The target is bis(5'-nucleosyl)-tetraphosphatase [asymmetrical] from Bacillota.

Target sequence: MKKEKSCGAIIFQWKKDELQFLVLKMQLGHFSFPKGHVEKDETEKETALREIKEETNLEVFIDTNFRKVITYSPFIGILKDVVFFVALYEKGEIIVQKEEVSEAFWLNEKETLNVLTHESDKECFKEALLYIKQHYQKGVNYHVFSN

Starting minibinder sequence: VSMEELRRLQDEFVEEMEALLDRREASGDPEERRRLMREMNELLFAFNEELAERLGRPEVYDPEPFDDEEDLKDLLDFIRSGDFEDHLRELIEQ

Predicted starting complex, target first:
């Protein structure tokens, strides 16, 4: 059994008093959150930051107090863990990594649930949404010391 | 199913996948590179389905495309490894 690990984040922001989430449409057609494989000697947070920057060009504050692990088998003999954090958008214009990502969208709560391809991503998102609503309020600056 | 049958399927799969990887690495055309990545994933899923069918589908899996060429190369290394063969033997012996 080969074990694989990826890390990423559910990136959020307030825009016009509405929570919005960054969702990727991958070149192969599925919708998911930014994530990618852990590289040698990276922490989970370092992996998530690197993948977010590579795939979207965004700078974010990662809140590691929300940490959800999704486990599934993408191929016979492989077991994959995906660690998701939540991340507050800080700055940057979306520029996708065209090799892997077709488009990126800021979607509201309902739109996010509707477009996500995998049920486990939807369940993770529901938990993240509860956490975000409990710990973050619009108009409050939460990123004093980023990264 | 026998290990000999599975190894034959594996050898055919690896040969085809390596040819696709070589073509993609030689291509500078973004559309061709995306098409080849899609082709590689289709071949991969077909191989996984064939293995599951011959093994009686002993495991539940949730397929997701491999978007990164490096991940596909790592998968090929795994498929050629003794660890993958050991796993297939365990599944046959269930």
């Amino acid at each position: 059994m080969k074990k694989e690990k990826s890390c990423g984040a559910i990136i959020f922001q307030w825009k016009k008093d509405e929570l919005q989430f960054l969702v990727l449409k991958m070149q192969l057609g599925h919708f998911s959150f930014p994530k990618g494989h852990v590289e040698k000697d990276e922490t989970e947070k370092e992996t998530a930051l690197r993948e977010i920057k590579e795939e979207t060009n965004l700078e974010v504050f990662i809140d590691t107090n929300f940490r959800k692990v999704i486990t599934y088998s993408p191929f016979i003999g492989i077991l994959k863990d995906v660690v998701f954090f939540v991340a507050l958008y800080e700055k940057g214009e979306i520029i996708v990594q065209k090799e892997e990502v077709s488009e990126a969208f800021w979607l509201n709560e309902k739109e996010t649930l509707n477009v996500l391809t995998h049920e486990s991503d939807k369940e993770c998102f529901k938990e993240a949404l509860l956490y975000i609503k409990q710990h973050y309020q619009k108009g409050v600056n939460y990123h004093v010391f980023s990264n | 199913v026998s290990m000999e049958e599975l190894r034959r399927l594996q050898d055919e799969f690896v040969e085809e996948m390596e040819a696709l990887l070589d073509r993609r690495e030689a291509s500078g055309d973004p559309e061709e590179r995306r098409r080849l990545m899609r082709e590689m994933n289709e071949l991969l899923f077909a191989f996984n389905e064939e293995l599951a069918e011959r093994l009686g589908r002993p495991e539940v899996y949730d397929p997701e495309p491999f978007d990164d060429e490096e991940d596909l190369k790592d998968l090929l290394d795994f498929i050629r490894s003794g660890d993958f063969e050991d796993h297939l033997r365990e599944l046959i012996e269930q």

All structures and outcomes here are computational predictions, judged where the two proteins meet, and none is measured.

## Design 1: F78->Q

The edit F78->Q, in binder helix 3, is predicted to diminish binding greatly relative to the starting design. The phenylalanine ring lies against target K2, G77 and I78, whereas glutamine keeps only K2. New polar contacts elsewhere do not compensate, which suggests that this patch needs a broad nonpolar face. The starting design remains the current lead.

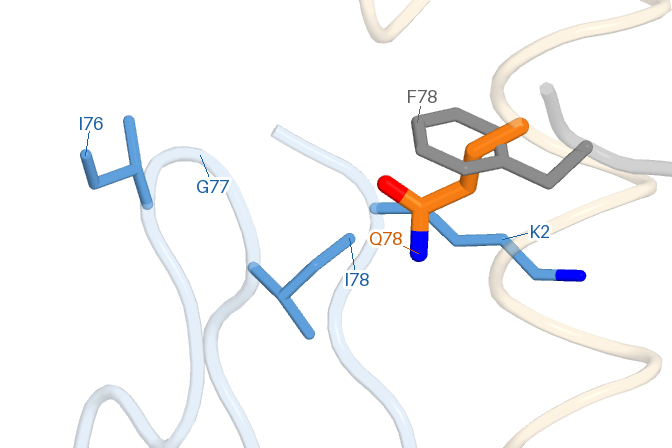
Binder edit F78->Q, with the old side chain in gray, the new one in orange, and target K2, I76, G77 and I78 in blue. The close-ups each come from a single predicted structure, whose polar contacts are dashed; only those that persist from model to model count as bonds in the text.

## Design 2: Y61->F

With Y61->F, in the binder loop between helices 2 and 3, predicted binding is essentially unchanged. Either ring only grazes target S73, so the tyrosine hydroxyl appears to contribute little. The edit is not kept.

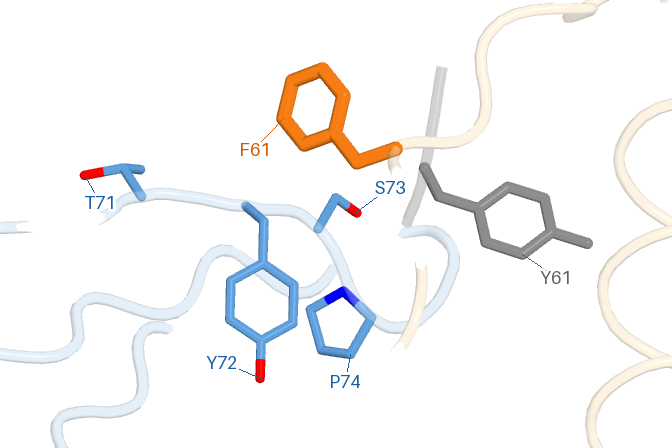
Binder edit Y61->F beside target T71, Y72, S73 and P74.

## Design 3: L51->E

The helix 2 edit L51->E ranks lower than the current lead and is dropped. Glutamate still meets target I76, as leucine does, but probably pays for placing a charge against a hydrocarbon side chain. Binder N48 also loses its contact with I76, including a hydrogen bond to that residue's backbone.

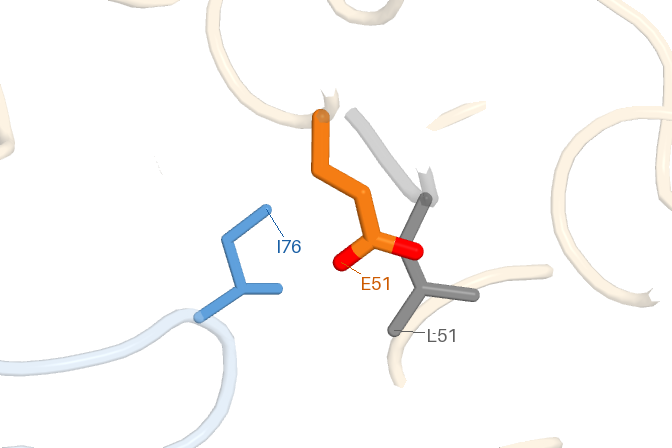
Binder edit L51->E next to target I76.

## Design 4: F84->R

In helix 4, F84->R is expected to hurt binding severely. The original ring rests against target F75, while the arginine variant cannot be placed reliably on the target, leaving its contacts unknown. Trading an aromatic partner of F75 for a charge is a plausible cause. The binder keeps F84.

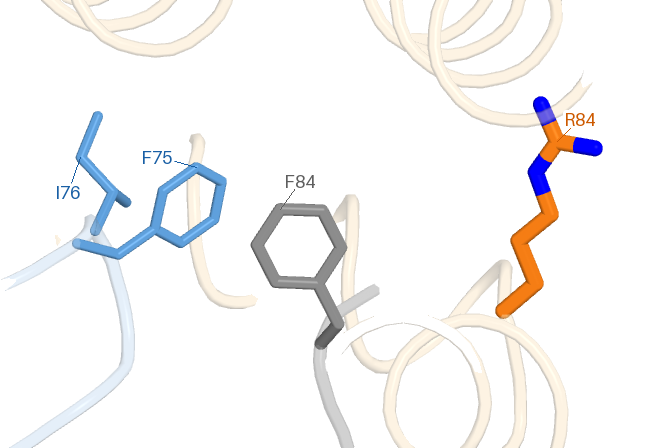
Binder edit F84->R near target F75 and I76, with the variant laid onto the earlier design's pose.

## Design 5: N41->R/Y61->F

Combining N41->R in helix 2 with Y61->F in the loop is predicted to weaken binding. Both positions gain contact: R41 settles against target L28, which asparagine only brushes, and F61 reaches target F75 and I76. However, binder R33 loses its salt bridge to target E99, and binder R34 and R38 leave target Q27 and L28.

Since Y61->F alone is neutral, the cost probably comes from the added arginine or from the combination. Neither edit is kept.

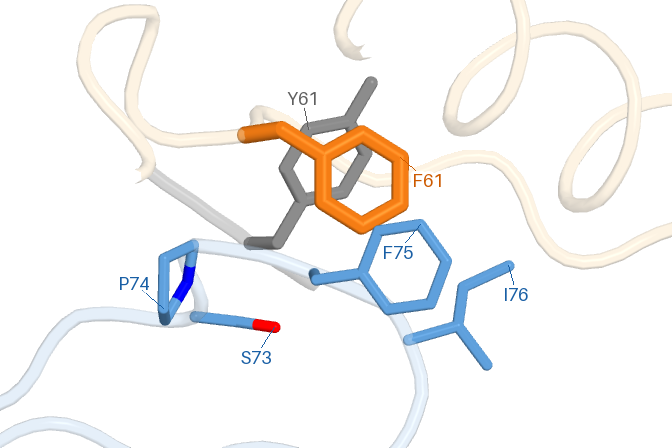
Binder edit Y61->F with target S73, P74, F75 and I76, the old binder laid onto the new pose.

## Design 6: D67->K

The loop edit D67->K ranks about level with the current lead. Aspartate touches target M26 and E100. Lysine instead lies against target Y72 and H118 and hydrogen-bonds to S120, with a backbone hydrogen bond to target H30. The whole binder shifts, and its R24 and R33 lose their salt bridges to target E99. Gains and losses seem to cancel, and D67 stays.

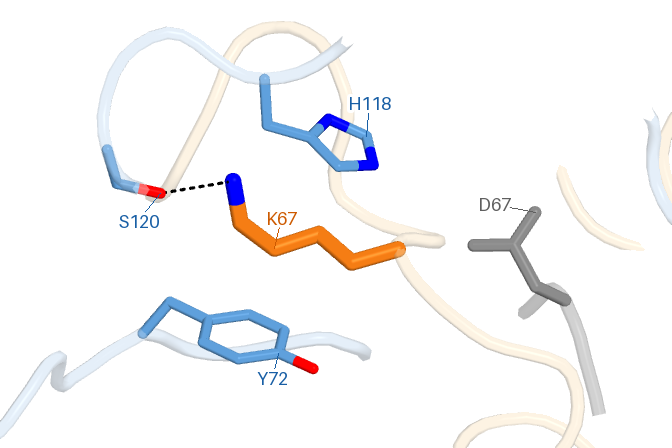
Binder edit D67->K with target Y72, H118 and S120, the old binder laid onto the new pose.

## Design 7: D62->F

With D62->F in the loop, predicted binding is sharply reduced. The backbone of D62 hydrogen-bonds to the backbone of target S73. Phenylalanine loses this bond and only skims target Y72, S73 and P74. A side chain can influence where its own backbone sits, and the bulky ring may push this stretch out of position. The edit is discarded.

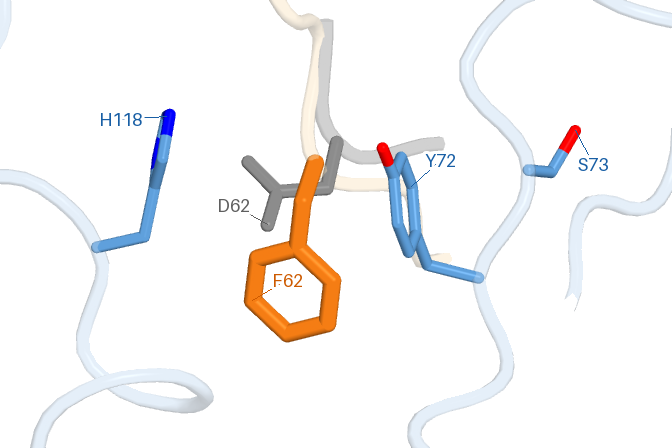
Binder edit D62->F near target Y72, S73 and H118.

## Design 8: R34->Q/F78->I

The pair R34->Q/F78->I, in helices 2 and 3, ranks far lower. Q34 keeps the arginine's contact with target Q27 and adds hydrogen bonds to it. Binder I78 still touches target K2 and I78, but exchanges G77 for E4. Elsewhere, binder E64 and D74 approach the like charges of target D121 and E4, and the backbone bond to target S73 disappears.

Losing the ring is a reasonable suspect given design 1, although the two edits cannot be separated here. Neither is carried forward.

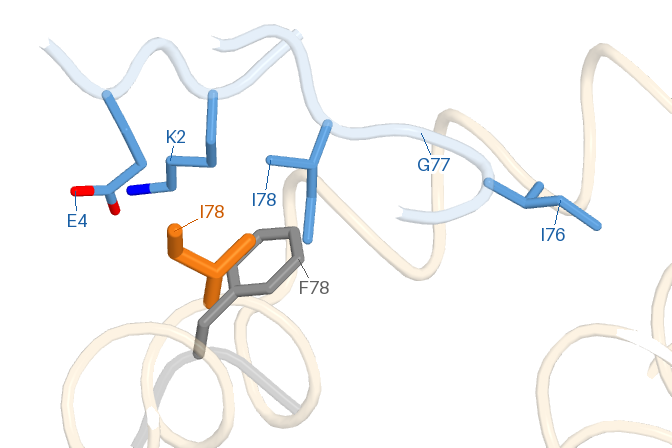
Binder edit F78->I among target K2, E4, I76, G77 and I78.

## Design 9: L44->Y

In helix 2, L44->Y is predicted to diminish binding. Tyrosine preserves the leucine's contact with target F75 and adds a hydrogen bond to the backbone of target P74. Yet binder N48 loses its hold on target I76, as in design 3. The larger, stiffer side chain may disturb the fit one helical turn away, and the edit is not kept.

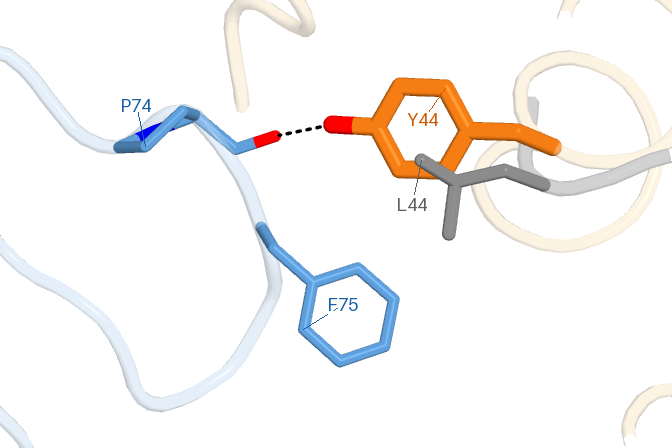
Binder edit L44->Y beside target P74 and F75.

## Design 10: M37->L

The helix 2 edit M37->L leaves predicted binding about the same. Methionine touches target L28, while leucine makes no lasting contact with the target, so this contact appears dispensable. The current lead is still the starting design.

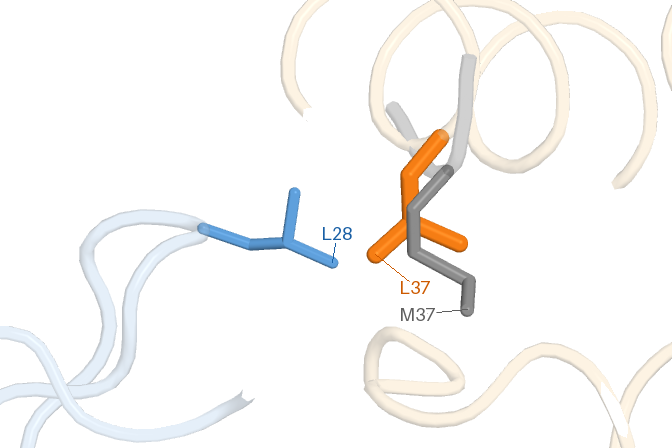
Binder edit M37->L near target L28.

## Design 11: N48->D

The helix 2 edit N48->D is predicted to strengthen binding. Like asparagine, aspartate lies against target F75 and hydrogen-bonds to the backbone of I76, though it no longer nestles against I76. A carboxylate is a strong acceptor for a backbone NH, which may explain the gain. The loop may also contribute, as binder P58 meets target S73, and binder V60 touches target Y72 and pairs its backbone with that of S73. This design becomes the current lead.

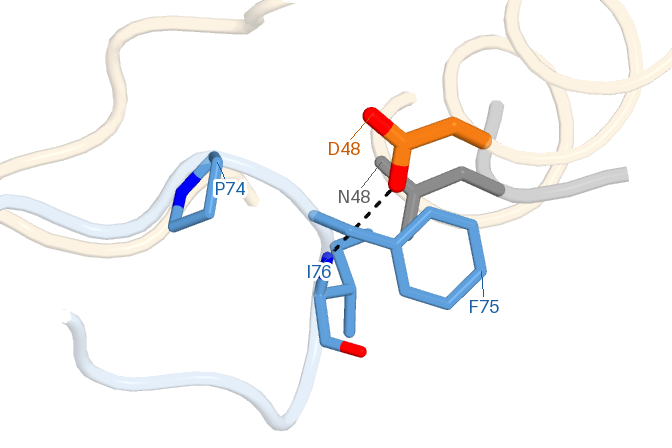
Binder edit N48->D with target P74, F75 and I76.

## Design 12: D68->R

Adding the loop edit D68->R is predicted to boost binding. Aspartate sits close to target E100, another negative charge. Arginine forms salt bridges with target E51, E55 and E100, turning a likely repulsion into attraction. That apparently outweighs its proximity to the positive target R50 and the loss of contact between binder D67 and target E100. The current lead now carries N48->D/D68->R.

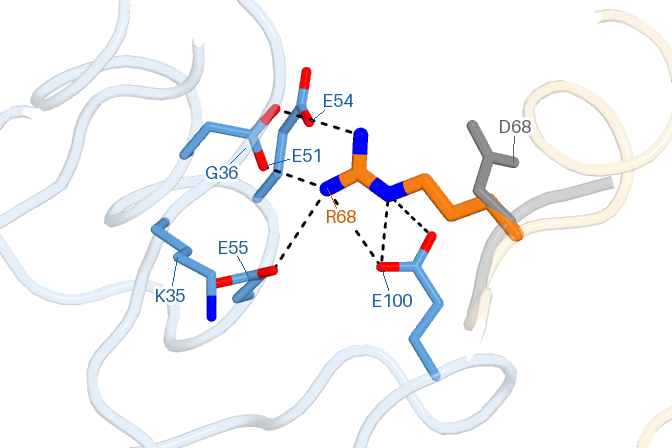
Binder edit D68->R among target K35, G36, E51, E54, E55 and E100.

## Design 13: D83->E

With D83->E in helix 4, predicted binding is effectively unchanged. Aspartate has no stable partner on the target, and the longer glutamate only just reaches target M1 and K2. The position seems peripheral, and the edit is left out.

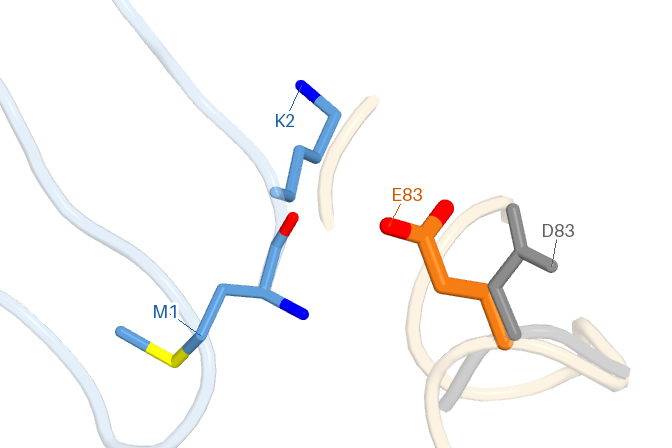
Binder edit D83->E near target M1 and K2.

## Design 14: D48->V

In helix 2, D48->V is expected to hurt binding. Valine maintains contact with target F75, but its side chain cannot hydrogen-bond to the backbone of I76. Binder V60 also loses its contacts with target Y72 and S73. Even beside hydrophobic side chains, an exposed target backbone appears to need a polar partner. The current lead keeps D48.

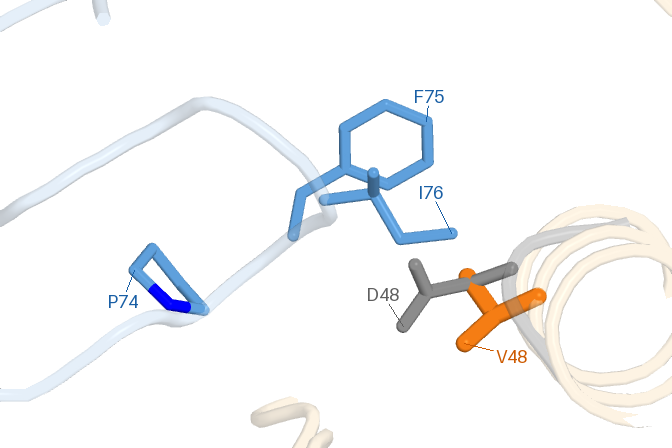
Binder edit D48->V with target P74, F75 and I76.

## Design 15: L44->M/E64->P

With L44->M in helix 2 and E64->P in the loop, predicted binding is improved. Methionine retains the leucine's contact with target F75. Proline gives up the glutamate's salt bridges to target K35 and K80 and its hydrogen bond to Y72, and sits against target Y72 and H118. Binder P63 and F66 gain contacts with target Y72 and P74, respectively, while binder V60 lets go of Y72 and S73.

Proline may stiffen the loop in a suitable shape, and flexible methionine may fit where tyrosine does not, but neither edit is tested alone. Both enter the current lead.

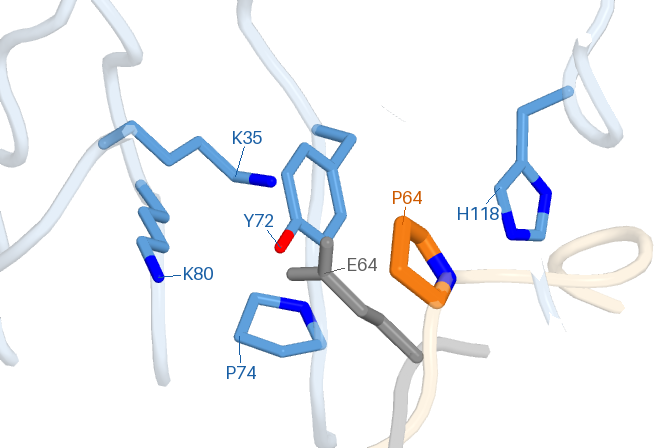
Binder edit E64->P among target K35, Y72, P74, K80 and H118.

## Design 16: D62->N/R68->K

The loop edits D62->N/R68->K rank about the same as the current lead. By now binder D62 makes only glancing contact with target H118, and asparagine does likewise. Lysine keeps the salt bridge to target E51 and still touches E100, but loses the bridges to E55 and E100. Positive charge may therefore matter more than arginine's particular bonds, though the paired edit leaves this uncertain. Neither edit is kept.

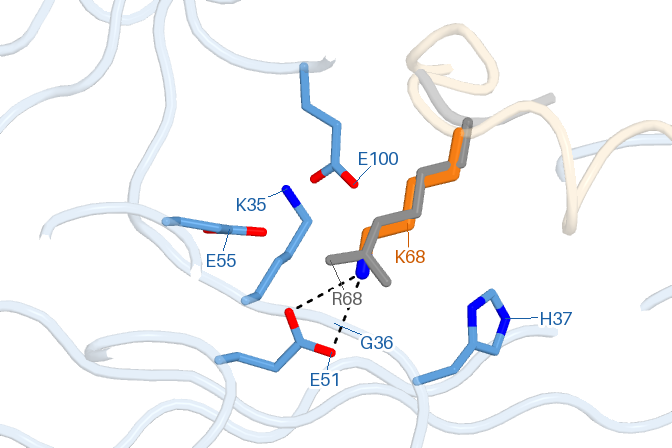
Binder edit R68->K among target K35, G36, H37, E51, E55 and E100.

## What the target wants from a binder

The best overall is design 15, carrying L44->M/N48->D/E64->P/D68->R. It ranks far higher than the starting design, and its interface is predicted with confidence.

Final sequence: VSMEELRRLQDEFVEEMEALLDRREASGDPEERRRLMREMNELMFAFDEELAERLGRPEVYDPPPFDREEDLKDLLDFIRSGDFEDHLRELIEQ

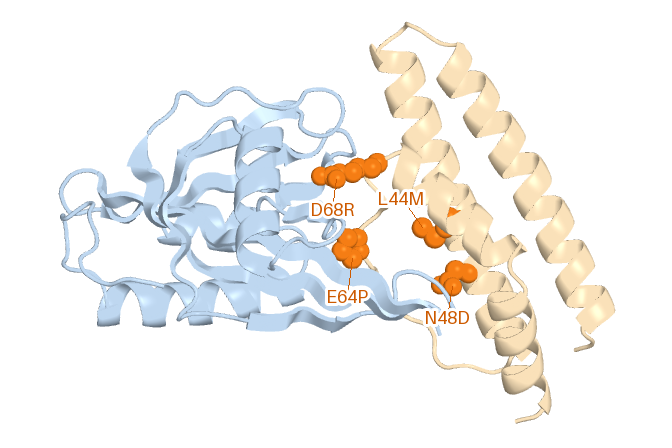
The final complex, with the target in pale blue, the binder in pale orange, and side chains that differ from the start as orange spheres.

The predictions favor a hydrophobic cradle around the target stretch from F75 to I78, built from binder M44, F47, L51, L75, F78, I79, F84 and L91. Aromatic rings are preferred at binder positions 78 and 84, a nonpolar side chain at 51, and leucine or methionine at 44. Within this cradle, position 48 calls for a hydrogen-bond acceptor facing the backbone of target I76, with aspartate the best of those tried.

In the binder loop, the predictions favor a positive charge at 68, facing target E51, E55 and E100. They also favor proline at 64 against target Y72 and H118, at least alongside binder M44. Binder R24 and R33 supply salt bridges to target E99, although neither is edited directly.

The changes to avoid, by these predictions, are removing the rings at binder 78 or 84, placing a charge at 51 or 84, adding a bulky ring at 44 or 62, and giving up the hydrogen bond at 48. A new contact is expected to help only when it outweighs what the edit disturbs elsewhere.